# Nanobody mutations at the CcmA interface

The starting design is a 116-residue nanobody that sits across several strands and adjoining loops of its target, cell shape determination protein CcmA from unclassified Elusimicrobiota.

Target: MFGSAPRGDSREGMTLIGEEAFFHGTLSVKGSLRVEGTFEGDISDAVEIEVGVKGRILGNVAAETVVVAGEIVGNVVAAHALELLSGAKLVGDVRAPKLRIDEGASFDGSCAMGSGEDKPRRRRGKTDVETERPQAEPIS

Starting nanobody: QLQLVESGGGLVQAGGSLRLSCTASGSADAMGWFRQGPGKEREFVAVILSSGGRPYYVDSVKGRFTISRDNAKNTLYLQMNSLKSEDTAVYYCAAFQLPPHLTEYWGKGTRVTVSS

Numbering is sequential along each chain, not by an antibody scheme. Binder L98 and L102 lie on the strands around target V77, while binder L49 and Y56 meet the loops. Salt bridges join binder R54 to target E64 and binder E104 to target R95.

All structures and rankings here come from prediction, not experiment. Each mutant alters the best nanobody so far, the incumbent, and is compared with it.

## 1. L98T+T103Y

L98 covers target N60–A62 and N75–V77, while T103 has no steady partner. The mutant ranks worse and has no reliable pose. Threonine may be too small and polar for that patch, though T103Y could contribute.

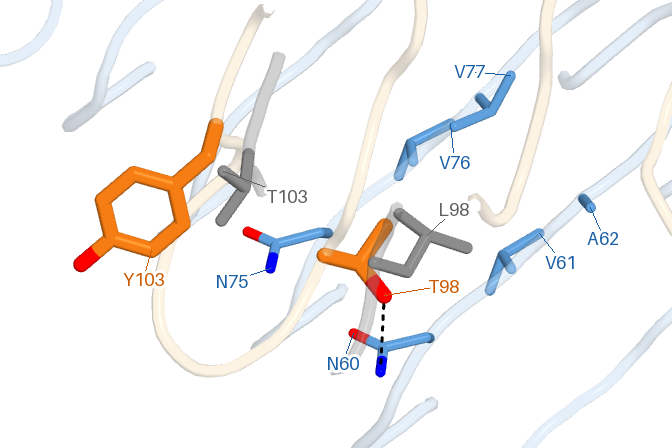
L98T+T103Y near target N60–A62 and N75–V77, with old side chains gray, new ones orange and target residues blue. Dashes in these pictures mark polar contacts in a single prediction; the discussion ignores those that don't recur across predictions.

## 2. L98I+P99A

L98 occupies the same patch, and P99 grazes target N60. Ranking better, this pair becomes the incumbent. In a shifted pose, I98 makes a backbone hydrogen bond to target N60 but leaves N75 and V76, and A99 brushes target D42 and N60. Removing proline may relax the loop, but neither mutation is tested alone.

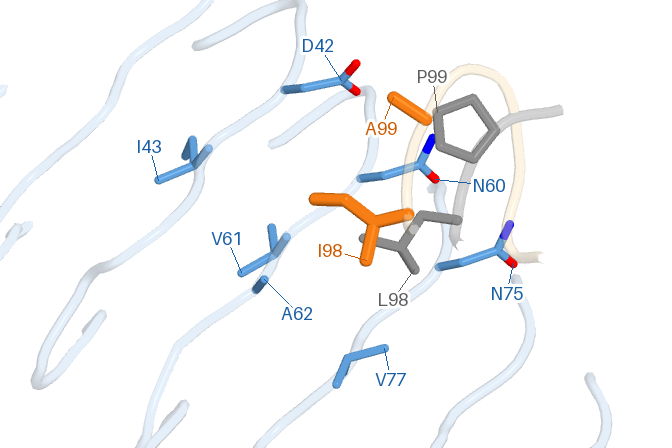
L98I+P99A beside target D42, N60, V61 and V77.

## 3. R54K+L102G

R54 forms backbone hydrogen bonds with target E64 and H80; L102 rests on target N75, D93 and R95. The result ranks far worse and cannot be placed confidently. Lysine keeps the charge but probably not arginine's hydrogen bonding, and glycine removes a packing side chain.

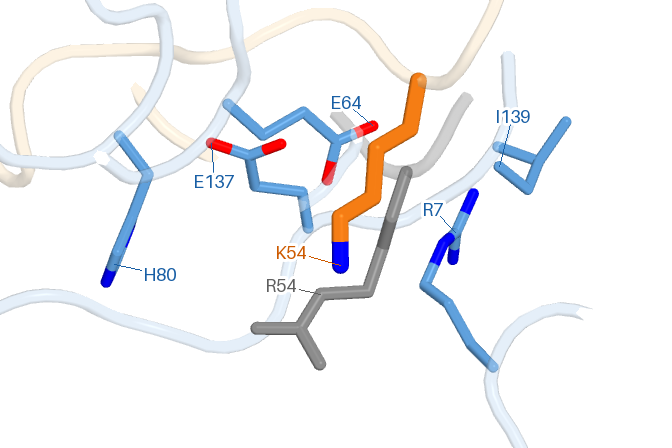
R54K near target E64 and H80.

## 4. A30M+I98L

A30 just reaches target V77, and I98 contacts target N60–A62 and V77. This mutant ranks far better and takes over. The pose shifts: M30 lies against target V77, A79 and R95, L98 regains target N75 and V76, and binder V47 meets target P97. Since leucine merely restores the starting residue, methionine filling empty space is a plausible explanation.

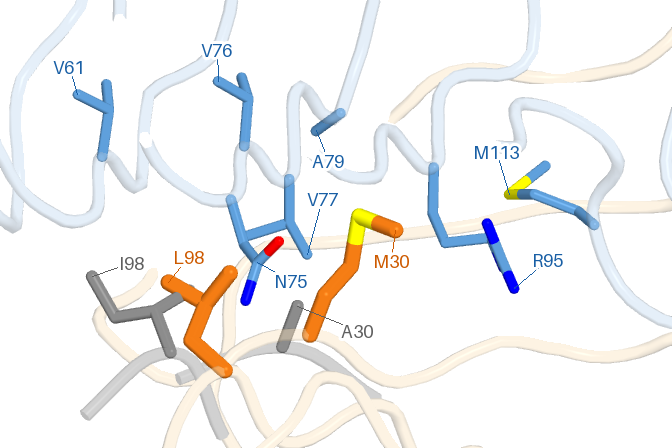
A30M+I98L among target N75, V77, A79 and R95.

## 5. M30T+L49G

M30 touches target V77, A79 and R95, and L49 touches target A63, E64 and A79. Shortening both ranks far worse, leaving no dependable pose. Hydrophobic cover around target A79 is probably lost.

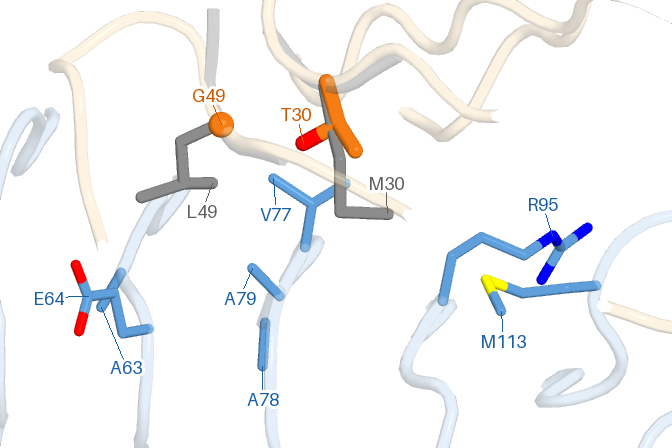
M30T+L49G laid onto the incumbent's pose, near target A63, V77 and A79.

## 6. R54S+L98W

R54 holds target E64 and H80, while L98 contacts target N60, A62 and N75–V77. The combination ranks far worse, and its placement is uncertain. Serine cannot form the salt bridge, and tryptophan may be too bulky for the leucine site.

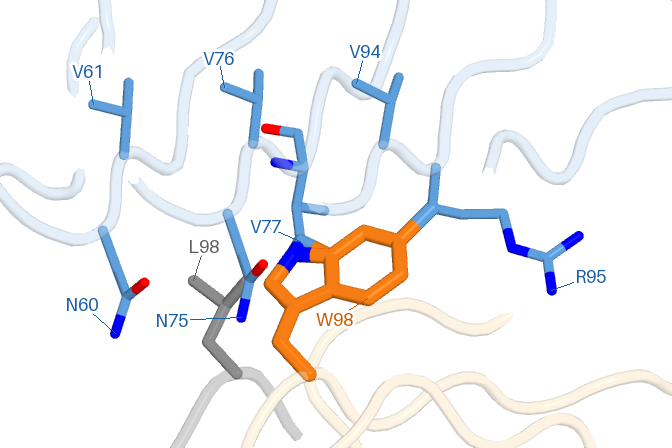
L98W beside target N60, V61 and N75–V77.

## 7. G53K+E104L

G53 skims target E64; E104 pairs with target R95 and hydrogen-bonds to the backbone of target G114. This pair ranks far worse, with no trustworthy pose. Leucine can make neither polar interaction, a likely cost, and replacing glycine could also strain its loop.

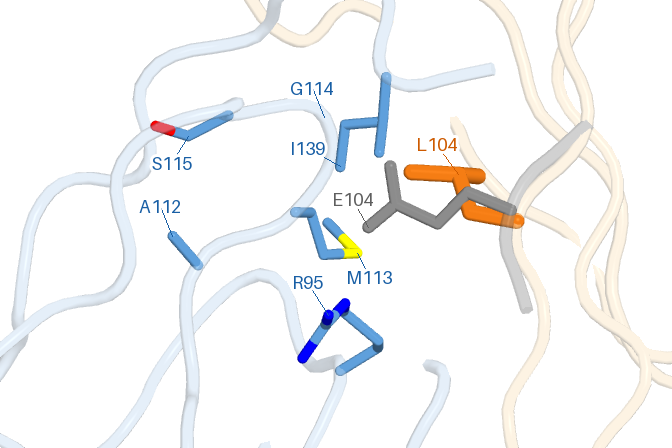
E104L laid onto the incumbent's pose, near target R95 and G114.

## 8. S51G+A99G

S51 hydrogen-bonds to target D45, and A99 lightly touches target N60. The mutant ranks better and is carried forward. Backbone hydrogen bonds now link G51 to target K30 and G99 to target N60 and N75. Binder L102 gains target V77, while binder V47 and Y56 lose target P97 and K98, respectively. Glycine's flexibility may let the backbone approach more closely.

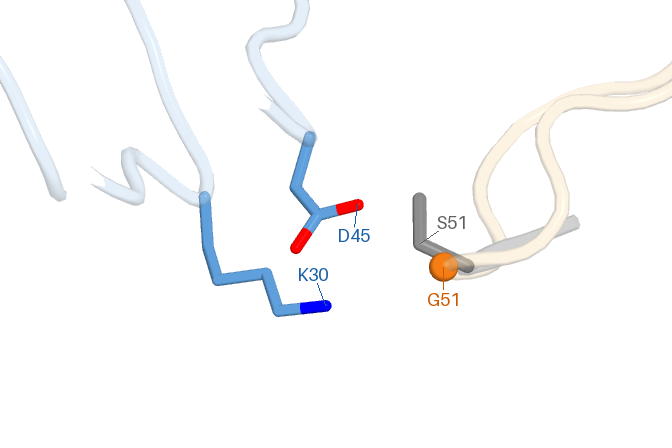
S51G with target K30 and D45.

## 9. G51S+H101P

G51 bonds to target K30, and H101 grazes target N75. The ranking is about level, so the incumbent stays. S51 recovers target D45, P101 still only grazes, and a shifted pose moves the backbone bond with target N75 from binder G99 to L98. Position 51 seems to accept either residue, hinting that A99G mattered more in mutant 8.

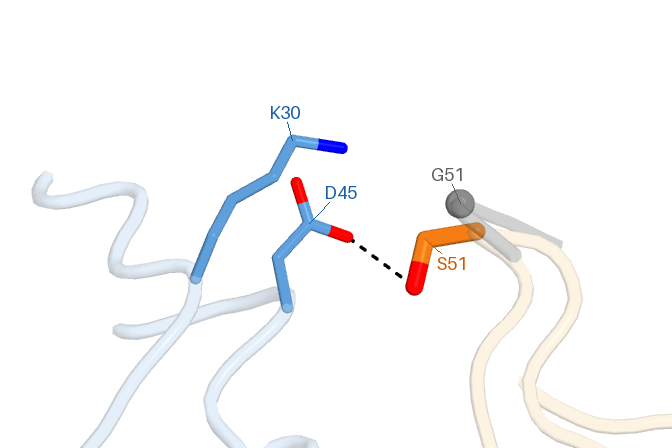
G51S with target K30 and D45.

## 10. R54G+L98D

R54 engages target E64 and H80, and L98 covers target N60, A62 and N75–V77. Together the mutations rank far worse, and no convincing pose emerges. Glycine removes the salt bridge, while aspartate probably puts charge against a largely nonpolar patch.

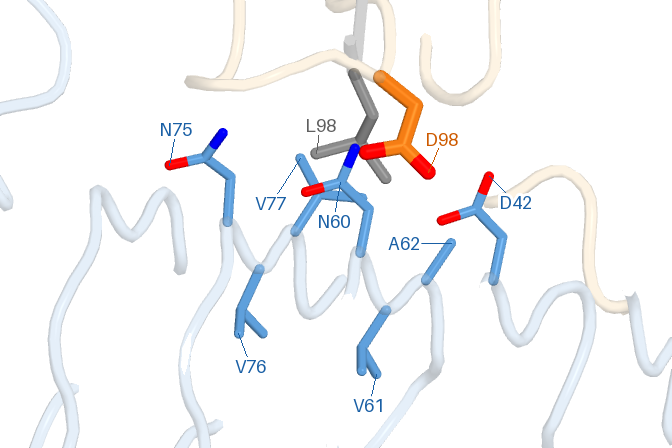
L98D laid onto the incumbent's pose, near target N60, A62 and V77.

## 11. H101Y+L102I

H101 brushes target N75, while L102 sits on target N75, V77 and D93–R95. This mutant ranks about the same and is not kept. As the pose shifts, I102 retains those partners except V77 and adds a backbone hydrogen bond to target D93; Y101 stays peripheral. Another aliphatic side chain appears acceptable at 102.

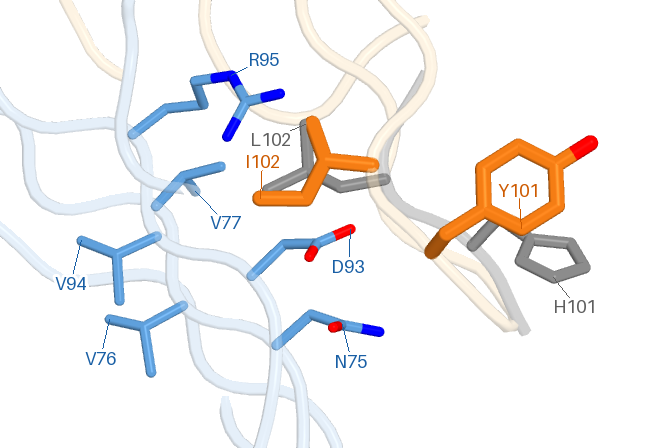
H101Y+L102I beside target N75, V77 and D93–R95.

## 12. G99S+L102K

G99 bonds to target N60 and N75, and L102 spans target N75, V77 and D93–R95. The pair ranks far worse and lacks a reliable pose. Lysine's charge may be unwelcome beside target R95, and serine may crowd the loop.

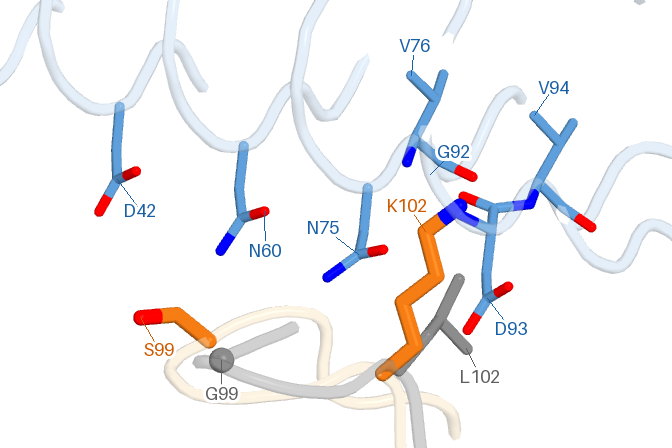
G99S+L102K laid onto the incumbent's pose, near target N60, N75 and D93.

## 13. R54H+L102E

R54 bridges to target E64, and L102's contacts include target V77 and D93. The mutant ranks far worse, its pose unresolved. Histidine, shorter and mostly neutral, probably cannot keep the bridge, and glutamate may repel target D93.

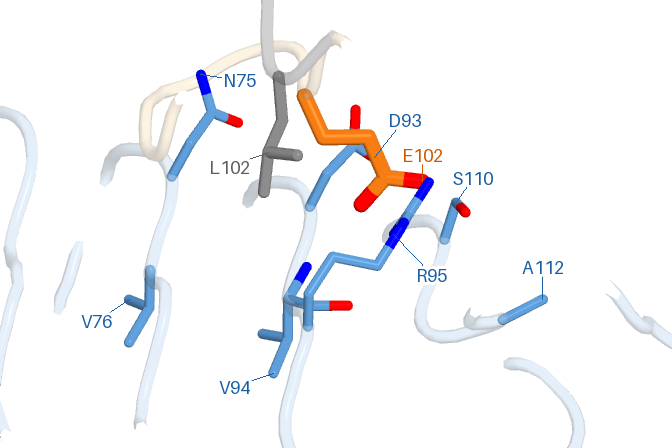
L102E laid onto the incumbent's pose, near target D93–R95.

## 14. Y56R+L102H

Y56 leans on target H80 and P97, and L102 on the strands around target V94. These mutations rank far worse, giving no clear placement. Both make a packing position more polar, which may explain the drop.

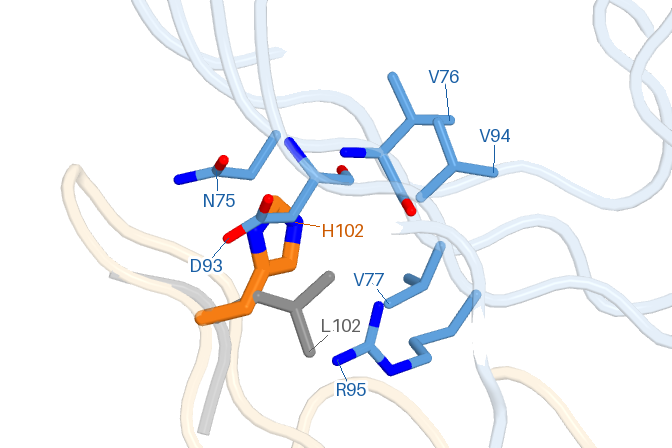
L102H laid onto the incumbent's pose, near target V77 and D93–R95.

## 15. Y56V+F96Y

Y56 contacts target H80 and P97; F96 contacts target R95 and M113. The outcome is a far worse ranking. Y96 keeps both partners, but V56 loses target P97, and in the shifted pose binder R54 loses its salt bridge. Binder E104 gains a hydrogen bond to target G114 but stops packing against R95. The smaller residue at 56 is the likelier cause, though it is not isolated.

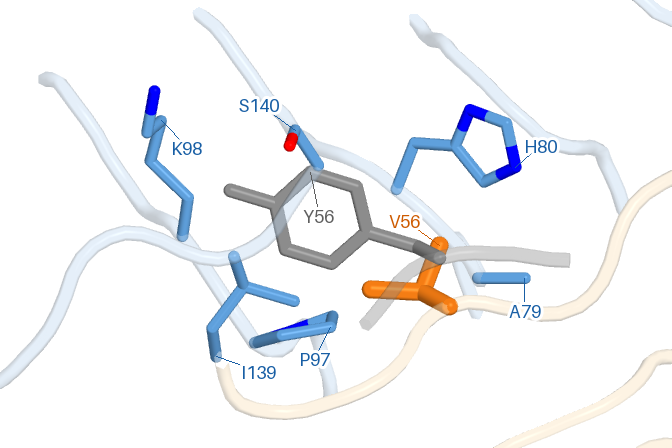
Y56V near target H80, P97 and K98.

## 16. L98I+G99S

L98 lies on target N60, A62 and N75–V77, and G99 bonds to target N60 and N75. This mutant ranks worse. Both new residues hydrogen-bond to target N60, but neither holds N75, and I98 trades target V76 for V61. Weaker contact with that strand may be responsible, although isoleucine was part of an improvement in mutant 2.

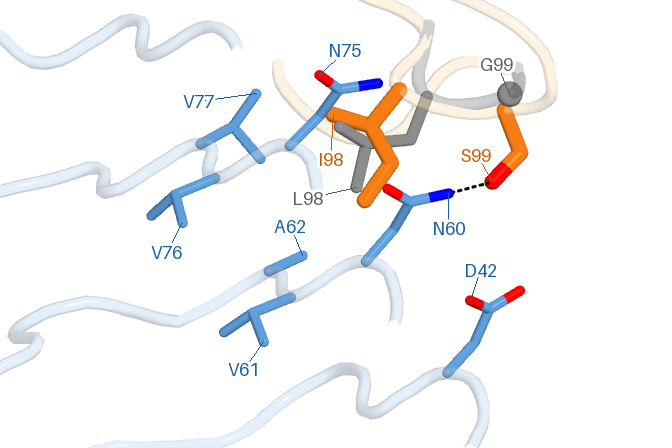
L98I+G99S beside target N60–A62 and N75–V77.

## 17. L49G+L98G

L49 covers target A62–E64 and A79, and L98 covers target N60, A62 and N75–V77. The double glycine ranks far worse and cannot be positioned with confidence. Removing both leucines probably strips away too much hydrophobic packing.

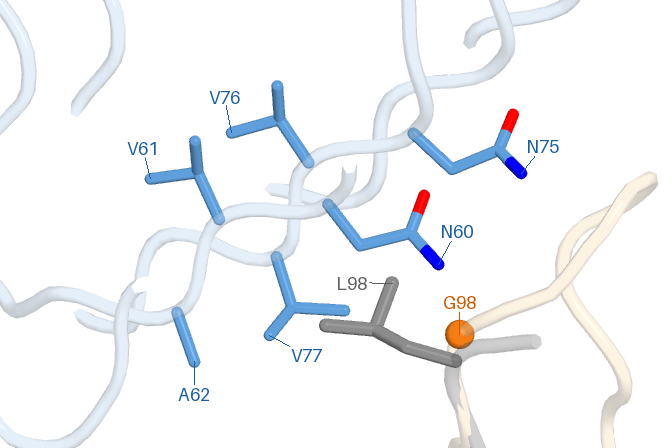
L98G laid onto the incumbent's pose, near target N60–A62 and N75–V77.

## The final design

Mutant 8 is the best overall, carrying A30M+S51G+P99G relative to the start. It ranks far better than the starting design, and its interface is confidently predicted.

Final nanobody: QLQLVESGGGLVQAGGSLRLSCTASGSADMMGWFRQGPGKEREFVAVILSGGGRPYYVDSVKGRFTISRDNAKNTLYLQMNSLKSEDTAVYYCAAFQLGPHLTEYWGKGTRVTVSS

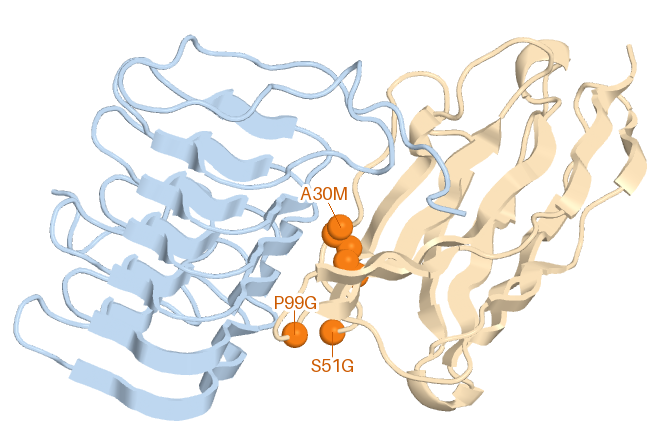
The final complex, with the target pale blue, the binder pale orange and side chains that differ from the start as orange spheres.

## What CcmA wants from a binder

The predictions favor aliphatic side chains around target V77 and A79: methionine at binder position 30, leucine at 49 and 98, and leucine or isoleucine at 102. Around these, they favor binder R54 and E104 pairing with target E64 and R95, binder Y56 against target H80 and P97, and binder F96 against target R95 and M113. Glycine suits binder position 99, where the backbone meets target N60 and N75, while binder positions 51 and 101 look tolerant.

The predictions disfavor glycine or polar residues at 98 and 102, tryptophan at 98, shrinking the side chains at 30, 49 or 56, and replacing either salt-bridging residue. Because every mutant pairs two mutations, these preferences for single positions remain inferences.